Q: What is the target?

A: It is a gamma-butyrobetaine hydroxylase-like N-terminal domain-containing protein from Pseudomonadota. The site lies mostly on its strands and neighbouring loops.

Q: Here is the target's sequence: MNTPSLTELRLERARRVLVCEFADGQSFELDCEYLRTHSPSAEVRGHGLSEPKLLTGKQQVNIEAIEPIGSYAVALRFDDGHDTGIYAWDFLYRLGRDMETNKRRYRERLAEAGLLEG

And here is the starting binder, a nanobody of 119 residues: QVQLQESGGGLVQAGGSLRLSCAASGYISSDDAMGWYRQAPGKEREFVAAIVGRVIRIYADSVKGRFTISRDNAKNTVYLQMNSLKPEDTAVYYCAAQVDPYSDSYDYWGQGTQVTVSS

Structure prediction before any mutation:
């Protein structure tokens, strides 16, 4: 089955979300912490890990800039200095589709490491 | 080699609308990215909107719901419809195009068109 095509991206900095709309009618609100902690960059996913590195302290990060990369992706620059993530349209869709599962796994990993707050 | 020419700027009262056009001379594929940036006096140039390929539209936070980017490939022209204009939208608006699909930045820029929104 084909991944639905992206139709629109909107950055909403006050809410710290990237809104992604797709041709199947889905609209995902990907918050900046989620995007940052699940970045596709090698810095976060280095050594071919199946899961991203466990990053903490990103609850308040925001996106400073968004730039198209060719016809297939956007680069997101975060206010913590991270700017090496290239988010392809199909990757954004998967992040949206799997958001609850990925956020649940992230919280589990924090708990396992003794880092979960409250 | 591509040259970009913006038009449609001017003076408008707050709440009003303007439509900017950017005509490209030279070859730009319908799959390339074109977009708009703006720069107010004393400020850094900021991203406004882009259209990537035929259908993908990307908007900055400051213009969501008010600005619409569109493209007429037959005329090799991109448009920015600006509604509900605010004094904060006052700036020089630049058209940009990215013709190298592997480039991280826009290859070509226009000279800019002034938009002034009075209260």
């Amino acid at each position: 089955m084909n991944t639905p095509s992206l139709t629109e991206l909107r950055l909403e900095r006050a809410r710290r979300v990237l809104v992604c709309e797709f041709a199947d009618g889905q609209s995902f609100e990907l918050d900046c912490e989620y995007l940052r902690t699940h970045s596709p960059s090698a810095e976060v996913r280095g050594h071919g890990l199946s899961e991203p590195k466990l990053l903490t302290g990103k609850q308040q990060v925001n996106i400073e800039a968004i730039e198209p990369i060719g016809s297939y992706a956007v680069a997101l620059r975060f206010d913590d200095g991270h700017d090496t993530g290239i988010y392809a349209w199909d990757f954004l869709y998967r992040l949206g589709r799997d958001m609850e599962t990925n956020k649940r796994r992230y919280r589990e990993r924090l708990a396992e490491a003794g880092l979960l707050e409250g | 080699q591509v040259q970009l020419q913006e038009s449609g700027g001017g003076l408008v009262q707050a709440g009003g609308s303007l439509r900017l056009s950017c005509a490209a001379s030279g070859y730009i594929s319908s799959d390339d990215a074109m977009g708009w940036y703006r720069q107010a006096p004393g400020k850094e140039r900021e991203f406004v909107a882009a259209i990537v390929g035929r259908v993908i539209r990307i908007y900055a936070d400051s213009v969501k719901g008010r600005f619409t980017i569109s493209r007429d490939n037959a005329k090799n022209t991109v448009y920015l419809q600006m509604n509900s204009l605010k004094p904060e939208d006052t700036a020089v608006y630049y058209c940009a195009a990215q013709v190298d699909p592997y480039s991280d930045s826009y290859d070509y820029w226009g000279q800019g068109t002034q938009v002034t929104v009075s209260s």

How do they meet?

A: The binder's CDR2 pairs backbone to backbone with the target strand at Thr7 and Leu9. Binder Ile56 rests against target Leu6 and Trp89, and binder Ile58 against target Leu9, Ile66 and Pro68, while CDR3 reaches the target loop at Gly70. Numbering is sequential along each chain and follows no antibody scheme. Every structure and binding verdict here is computed, not measured.

Q: The first variant is Asp104Arg in CDR3, where the aspartate only grazes target Ile69. What's the verdict?

A: Favourable: predicted binding improves, and this becomes the running best. Arg104 lies against Ile69 and hydrogen-bonds to the backbone of target Asp83. Among other shifts, binder Gln98 and Tyr106 gain contacts with target Pro68. Arginine's reach and positive charge probably suit this spot beside an acidic residue.

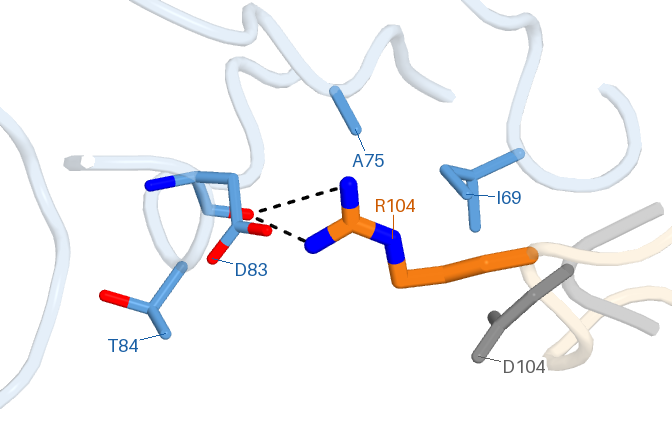
Asp104Arg, with the old side chain in gray, the new one in orange, and target Ile69, Ala75, Asp83 and Thr84 in blue. These views use one predicted model apiece and draw its polar contacts as dashes; the description keeps to bonds found in a majority of the models.

Q: Ala33 in CDR1 brushes target Pro68 and Gly70. Is Ala33Pro harmful or helpful?

A: Neither, according to the prediction, so the running best stands. Proline sits more snugly against both residues, but that alone seems to add little.

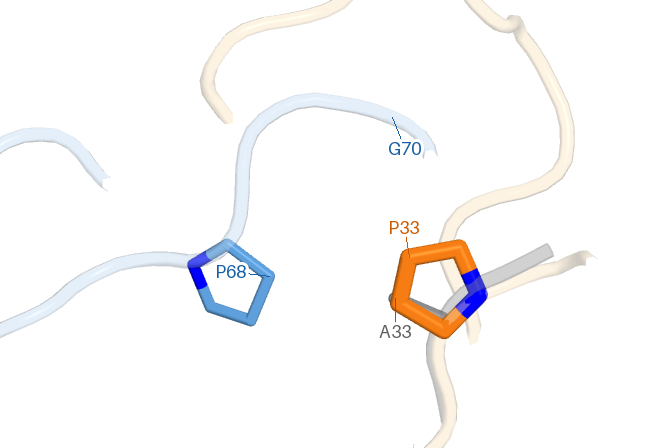
Ala33Pro beside target Pro68 and Gly70.

Q: Val52 in CDR2 rests on target Pro68 and Ser71. Does the Val52Phe variant retain less affinity than the running best?

A: Yes, it is predicted to retain far less, and it is dropped. No reliable bound arrangement emerges, so there are no new contacts to read. The ring may be too large for the space valine fills.

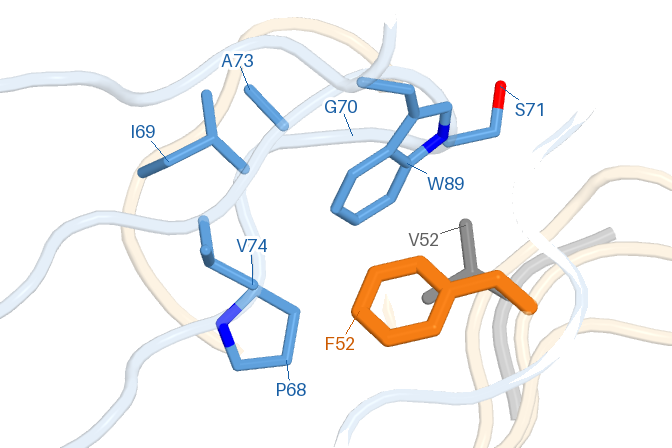
Val52Phe among target residues including Pro68, Ser71 and Trp89.

Q: Ala33Pro now comes with Val55His in CDR2. The alanine lightly touches target Pro68 and Gly70, and the valine just reaches target Thr7. Is binding worse or better?

A: Better, as modelled, and both edits join the running best. Pro33 again settles against Pro68 and Gly70, while His55 only skims Thr7. Since proline alone is neutral, the gain seems to need the edit at 55, by itself or in combination, though the contacts don't show why.

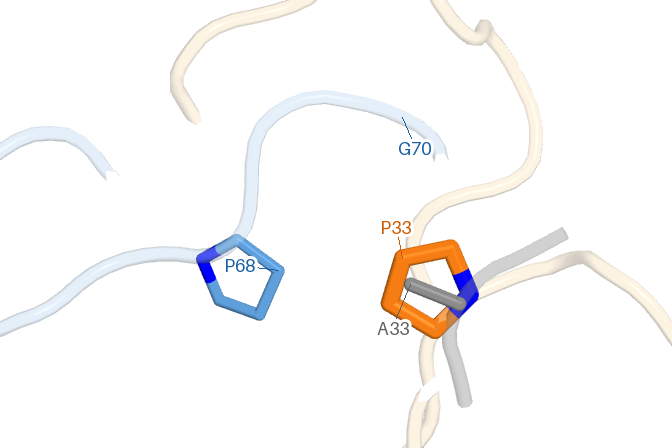
Ala33Pro, one edit of the pair, with target Pro68 and Gly70.

Q: Arg57 in CDR2 makes backbone hydrogen bonds with target Thr7 and Leu9, plus a salt bridge to target Glu8. What's the verdict on Arg57Lys?

A: Neutral. Predicted binding is about the same, and Arg57 stays. Lysine keeps the backbone bonds but loses the salt bridge. A long, positive side chain near Glu8 may be enough even without direct pairing.

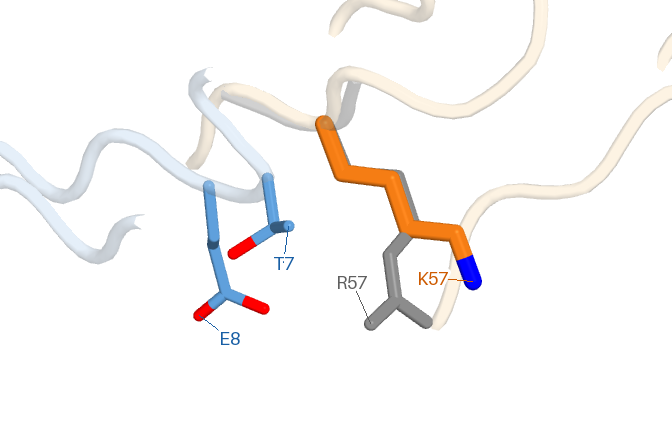
Arg57Lys beside target Thr7 and Glu8.

Q: Gln98 in CDR3 hydrogen-bonds to the target backbone at Pro68 and Gly70. Is Gln98Lys harmful or helpful?

A: Harmful, going by the prediction, so glutamine is kept. Lysine holds the bond to Pro68 but not to Gly70. Binder Arg104 also slips off target Ile69, and binder Tyr106 off Pro68. Glutamine's amide probably bridges the two backbone sites in a way lysine doesn't, steadying the rest of CDR3.

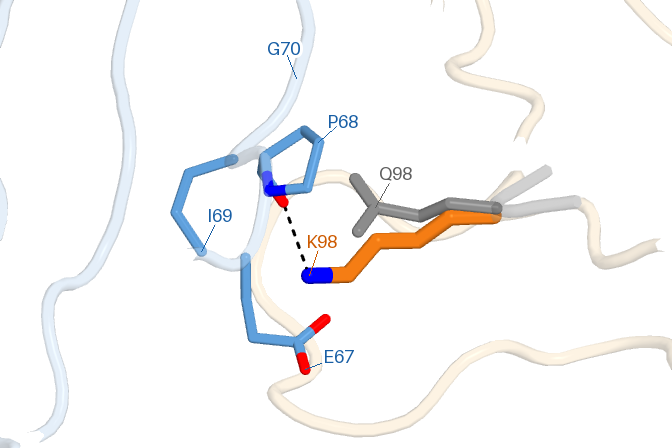
Gln98Lys with target Glu67, Pro68, Ile69 and Gly70.

Q: Tyr59 in CDR2 leans on target Glu8 and pairs its backbone with target Leu9 and Leu11. Does the Tyr59Met variant retain less affinity than the running best?

A: No, it is predicted to hold far more, and it becomes the running best. Met59 keeps the same contacts. Binder Arg57 now also lies against Glu8, while binder Tyr37 loses a hydrogen bond to target Glu67 and binder Val52 leaves target Pro68. Slim, flexible methionine may give Arg57 more room than a ring does, though the contact changes are modest for such a gain.

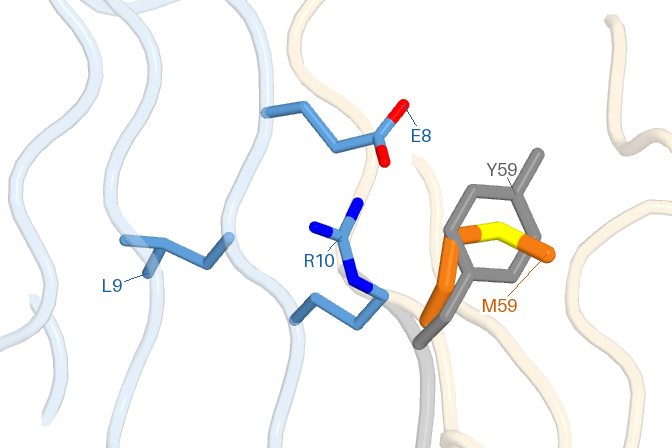
Tyr59Met beside target Glu8, Leu9 and Arg10.

Q: In CDR3, Arg104 lies against target Ile69 and Asp83 and bonds to the latter's backbone, while binder Tyr106 rests on target Pro68. Is binding worse or better with Arg104His and Tyr106Trp together?

A: Worse, as computed, and neither is kept. His104 still meets Ile69 but loses Asp83, while Trp106 covers target Glu67 as well as Pro68. Losing Asp83 may outweigh the added contact, but the two edits can't be separated here.

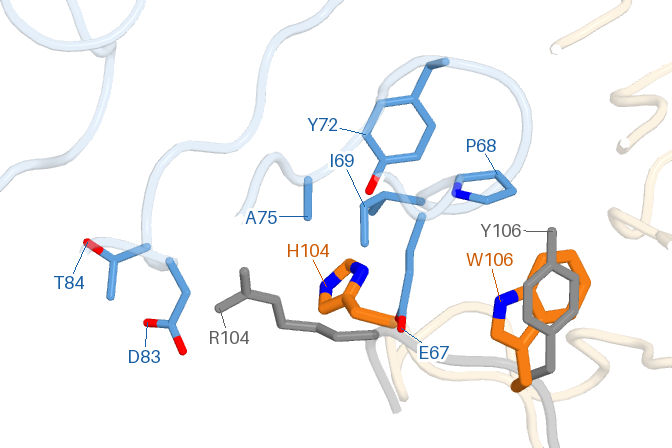
Arg104His and Tyr106Trp among target residues including Glu67, Pro68, Ile69 and Asp83.

Q: Binder Arg57 now both lies against target Glu8 and forms a salt bridge with it, alongside its backbone bonds. What's the verdict on Arg57Asn?

A: Unfavourable, with far weaker predicted binding, so arginine remains. Asparagine preserves the backbone bonds to target Thr7 and Leu9 but loses both interactions with Glu8. Given that lysine is tolerated in an earlier variant, length and positive charge seem to be what matter.

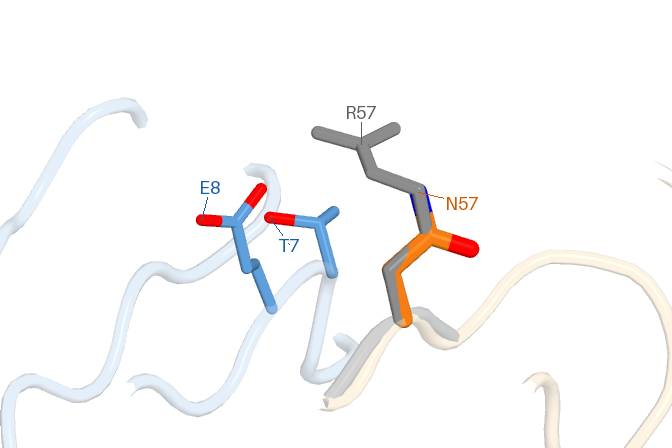
Arg57Asn next to target Thr7 and Glu8.

Q: Binder Arg57 and Met59 both touch target Glu8 and pair with its strand. Is Arg57Tyr with Met59Val harmful or helpful?

A: Harmful, apparently: modelled binding falls, and the pair is dropped. Tyr57 keeps its backbone bonds but lets go of Glu8. Val59 still touches Glu8 and bonds to target Leu9, but it and binder Asp61 lose their backbone bonds to target Leu11. New salt bridges, from binder Asp61 to target Arg10 and binder Lys64 to Glu8, seem not to make up for the frayed pairing. Either edit could be responsible.

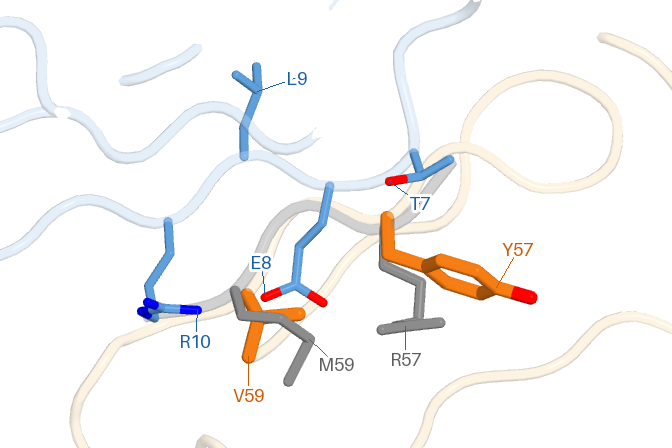
Arg57Tyr and Met59Val along target Thr7, Glu8, Leu9 and Arg10.

Q: Binder Asp31 grazes target Ser71, and binder Val52 rests on it. Does a variant with Asp31Leu and Val52Ile retain less affinity than the running best?

A: Yes, its expected affinity is far lower, and both edits are set aside. Leu31 finds no lasting contact, while Ile52 reaches target Trp89 as well as Ser71. Binder Pro101 gains a backbone bond to target Gly70, but binder Gln98 loses its bond to target Pro68. As with phenylalanine, extra bulk at 52 may disturb the fit, although the edit at 31 could contribute.

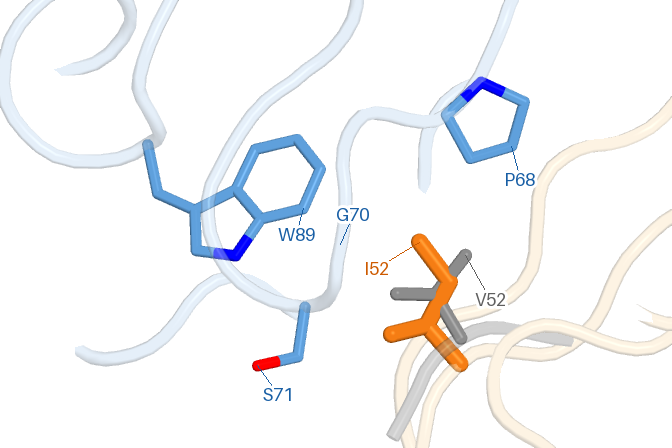
Val52Ile, one edit of the pair, with target Pro68, Gly70, Ser71 and Trp89.

Q: Binder Met59 sits against target Glu8, with backbone bonds to target Leu9 and Leu11. Is binding worse or better with Met59Trp?

A: Worse in the prediction, so methionine stays. Tryptophan makes the same contacts, but binder Arg57 loses its hold on Glu8, salt bridge included. That fits the idea that a ring at 59 crowds the arginine.

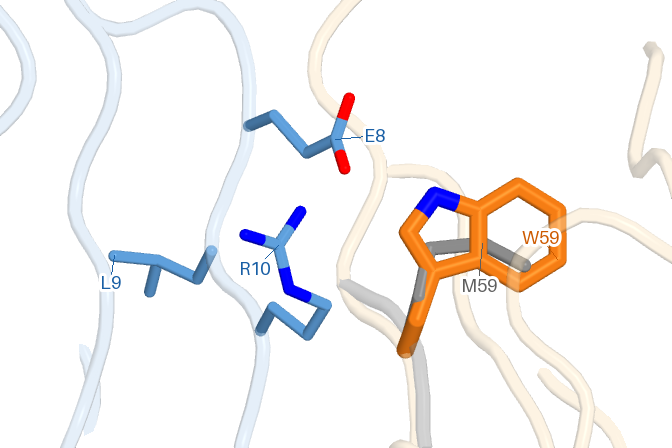
Met59Trp beside target Glu8, Leu9 and Arg10.

Q: His55 in CDR2 only brushes target Leu6 and Thr7. What's the verdict on His55Asp?

A: Neutral. Computed binding is essentially unchanged, and histidine is kept. Aspartate just skims Thr7. This position seems to lie at the rim, where more than one polar residue will do.

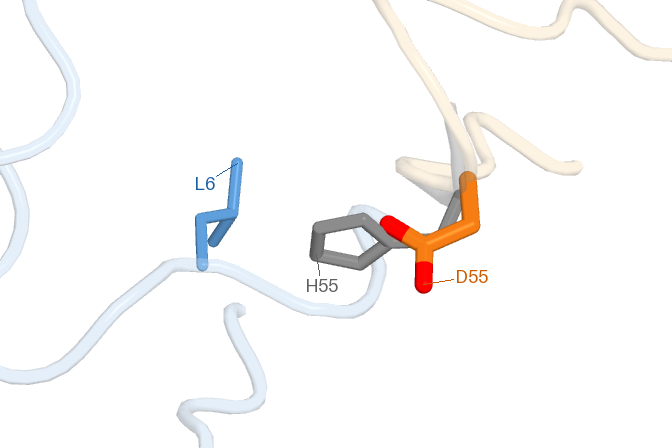
His55Asp near target Leu6.

Q: Pro101 in CDR3 makes glancing contact with target Ile69 and Gly70. Is Pro101Asn harmful or helpful?

A: Harmful, the prediction suggests, so proline stays. Asparagine sits closer against Gly70 and binder Val52 regains target Pro68, so the contacts don't explain the loss. Proline's rigidity may help shape the loop.

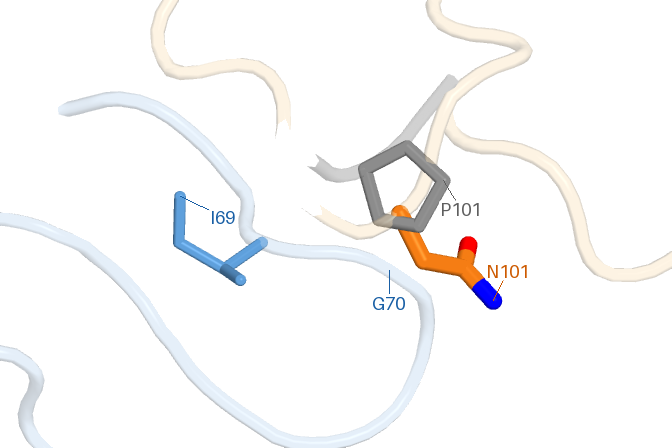
Pro101Asn with target Ile69 and Gly70.

Q: Binder Arg104 engages target Ile69 and Asp83, and binder Ser105 just reaches target Glu67. Does a variant with Arg104Glu and Ser105Thr retain less affinity than the running best?

A: Yes, far less as modelled, and the running best stands. Glu104 meets Ile69 but loses Asp83, and Thr105 has no consistent partner. A negative charge near Asp83 is the likely problem, in line with arginine outperforming aspartate here, though this variant doesn't isolate it.

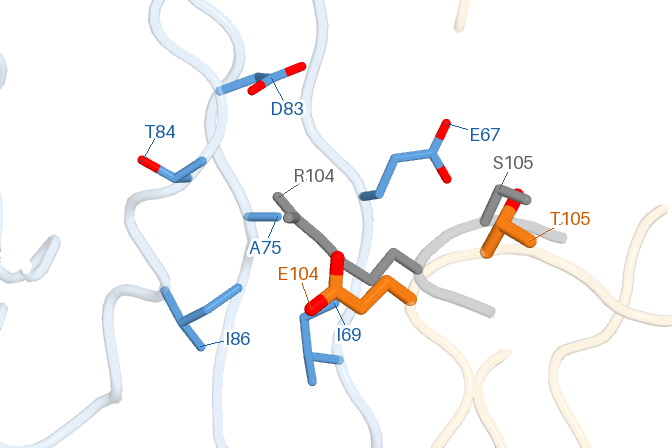
Arg104Glu and Ser105Thr among target residues including Glu67, Ile69 and Asp83.

Q: Binder Met59 touches target Glu8 and pairs with Leu9 and Leu11, while binder Ser105 grazes target Glu67. Is binding worse or better with Met59Asp and Ser105Ala?

A: Far worse, by prediction, and neither is carried forward. Asp59 puts a negative charge close to Glu8 and loses the backbone bond to Leu11, while Ala105 makes no stable contact. Repulsion from Glu8 is a plausible cause, but a share for the edit at 105 can't be excluded.

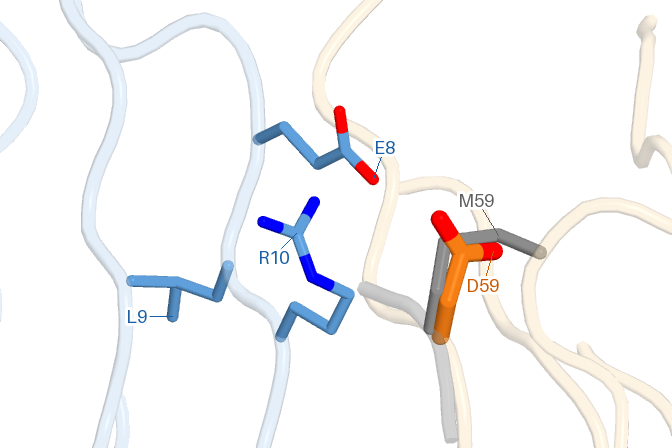
Met59Asp, one edit of the pair, beside target Glu8, Leu9 and Arg10.

Q: Which variant is best overall?

A: The one carrying Ala33Pro, Val55His, Tyr59Met and Asp104Arg. It is predicted to bind far better than the start, and its interface is modelled with confidence.

Its sequence is: QVQLQESGGGLVQAGGSLRLSCAASGYISSDDPMGWYRQAPGKEREFVAAIVGRHIRIMADSVKGRFTISRDNAKNTVYLQMNSLKPEDTAVYYCAAQVDPYSRSYDYWGQGTQVTVSS

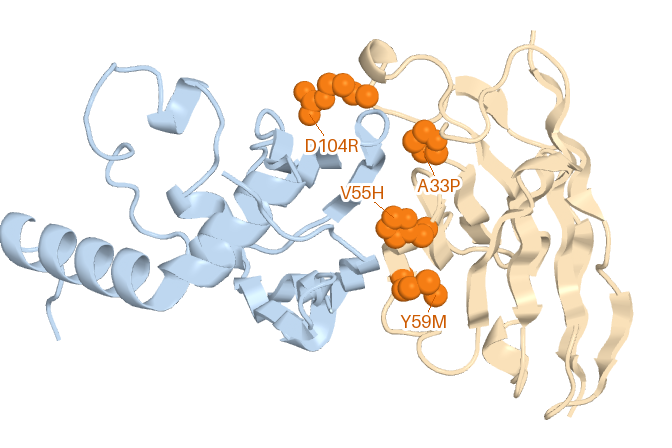
The whole final complex, with the target in pale blue, the binder in pale orange and the side chains that differ from the start as orange spheres.

Q: So what does this target want from a binder?

A: The predictions favour a CDR2 that pairs its backbone with target Thr7, Leu9 and Leu11. Facing target Glu8, they prefer a long, positive side chain at binder position 57 and flexible methionine at 59. Binder Ile56 and Ile58 supply hydrophobic contacts, though no variant tests them, and small Val52 fits against target Ser71.

In CDR3, they favour Gln98 bonding to the target backbone at Pro68 and Gly70, proline at 101, and Arg104 spanning target Ile69 and Asp83. Binder Pro33 together with a polar residue at 55 also does well.

On the binder, they argue against acidic residues at 59 or 104, rings at 59, a short neutral side chain at 57, lysine at 98 and added bulk at 52.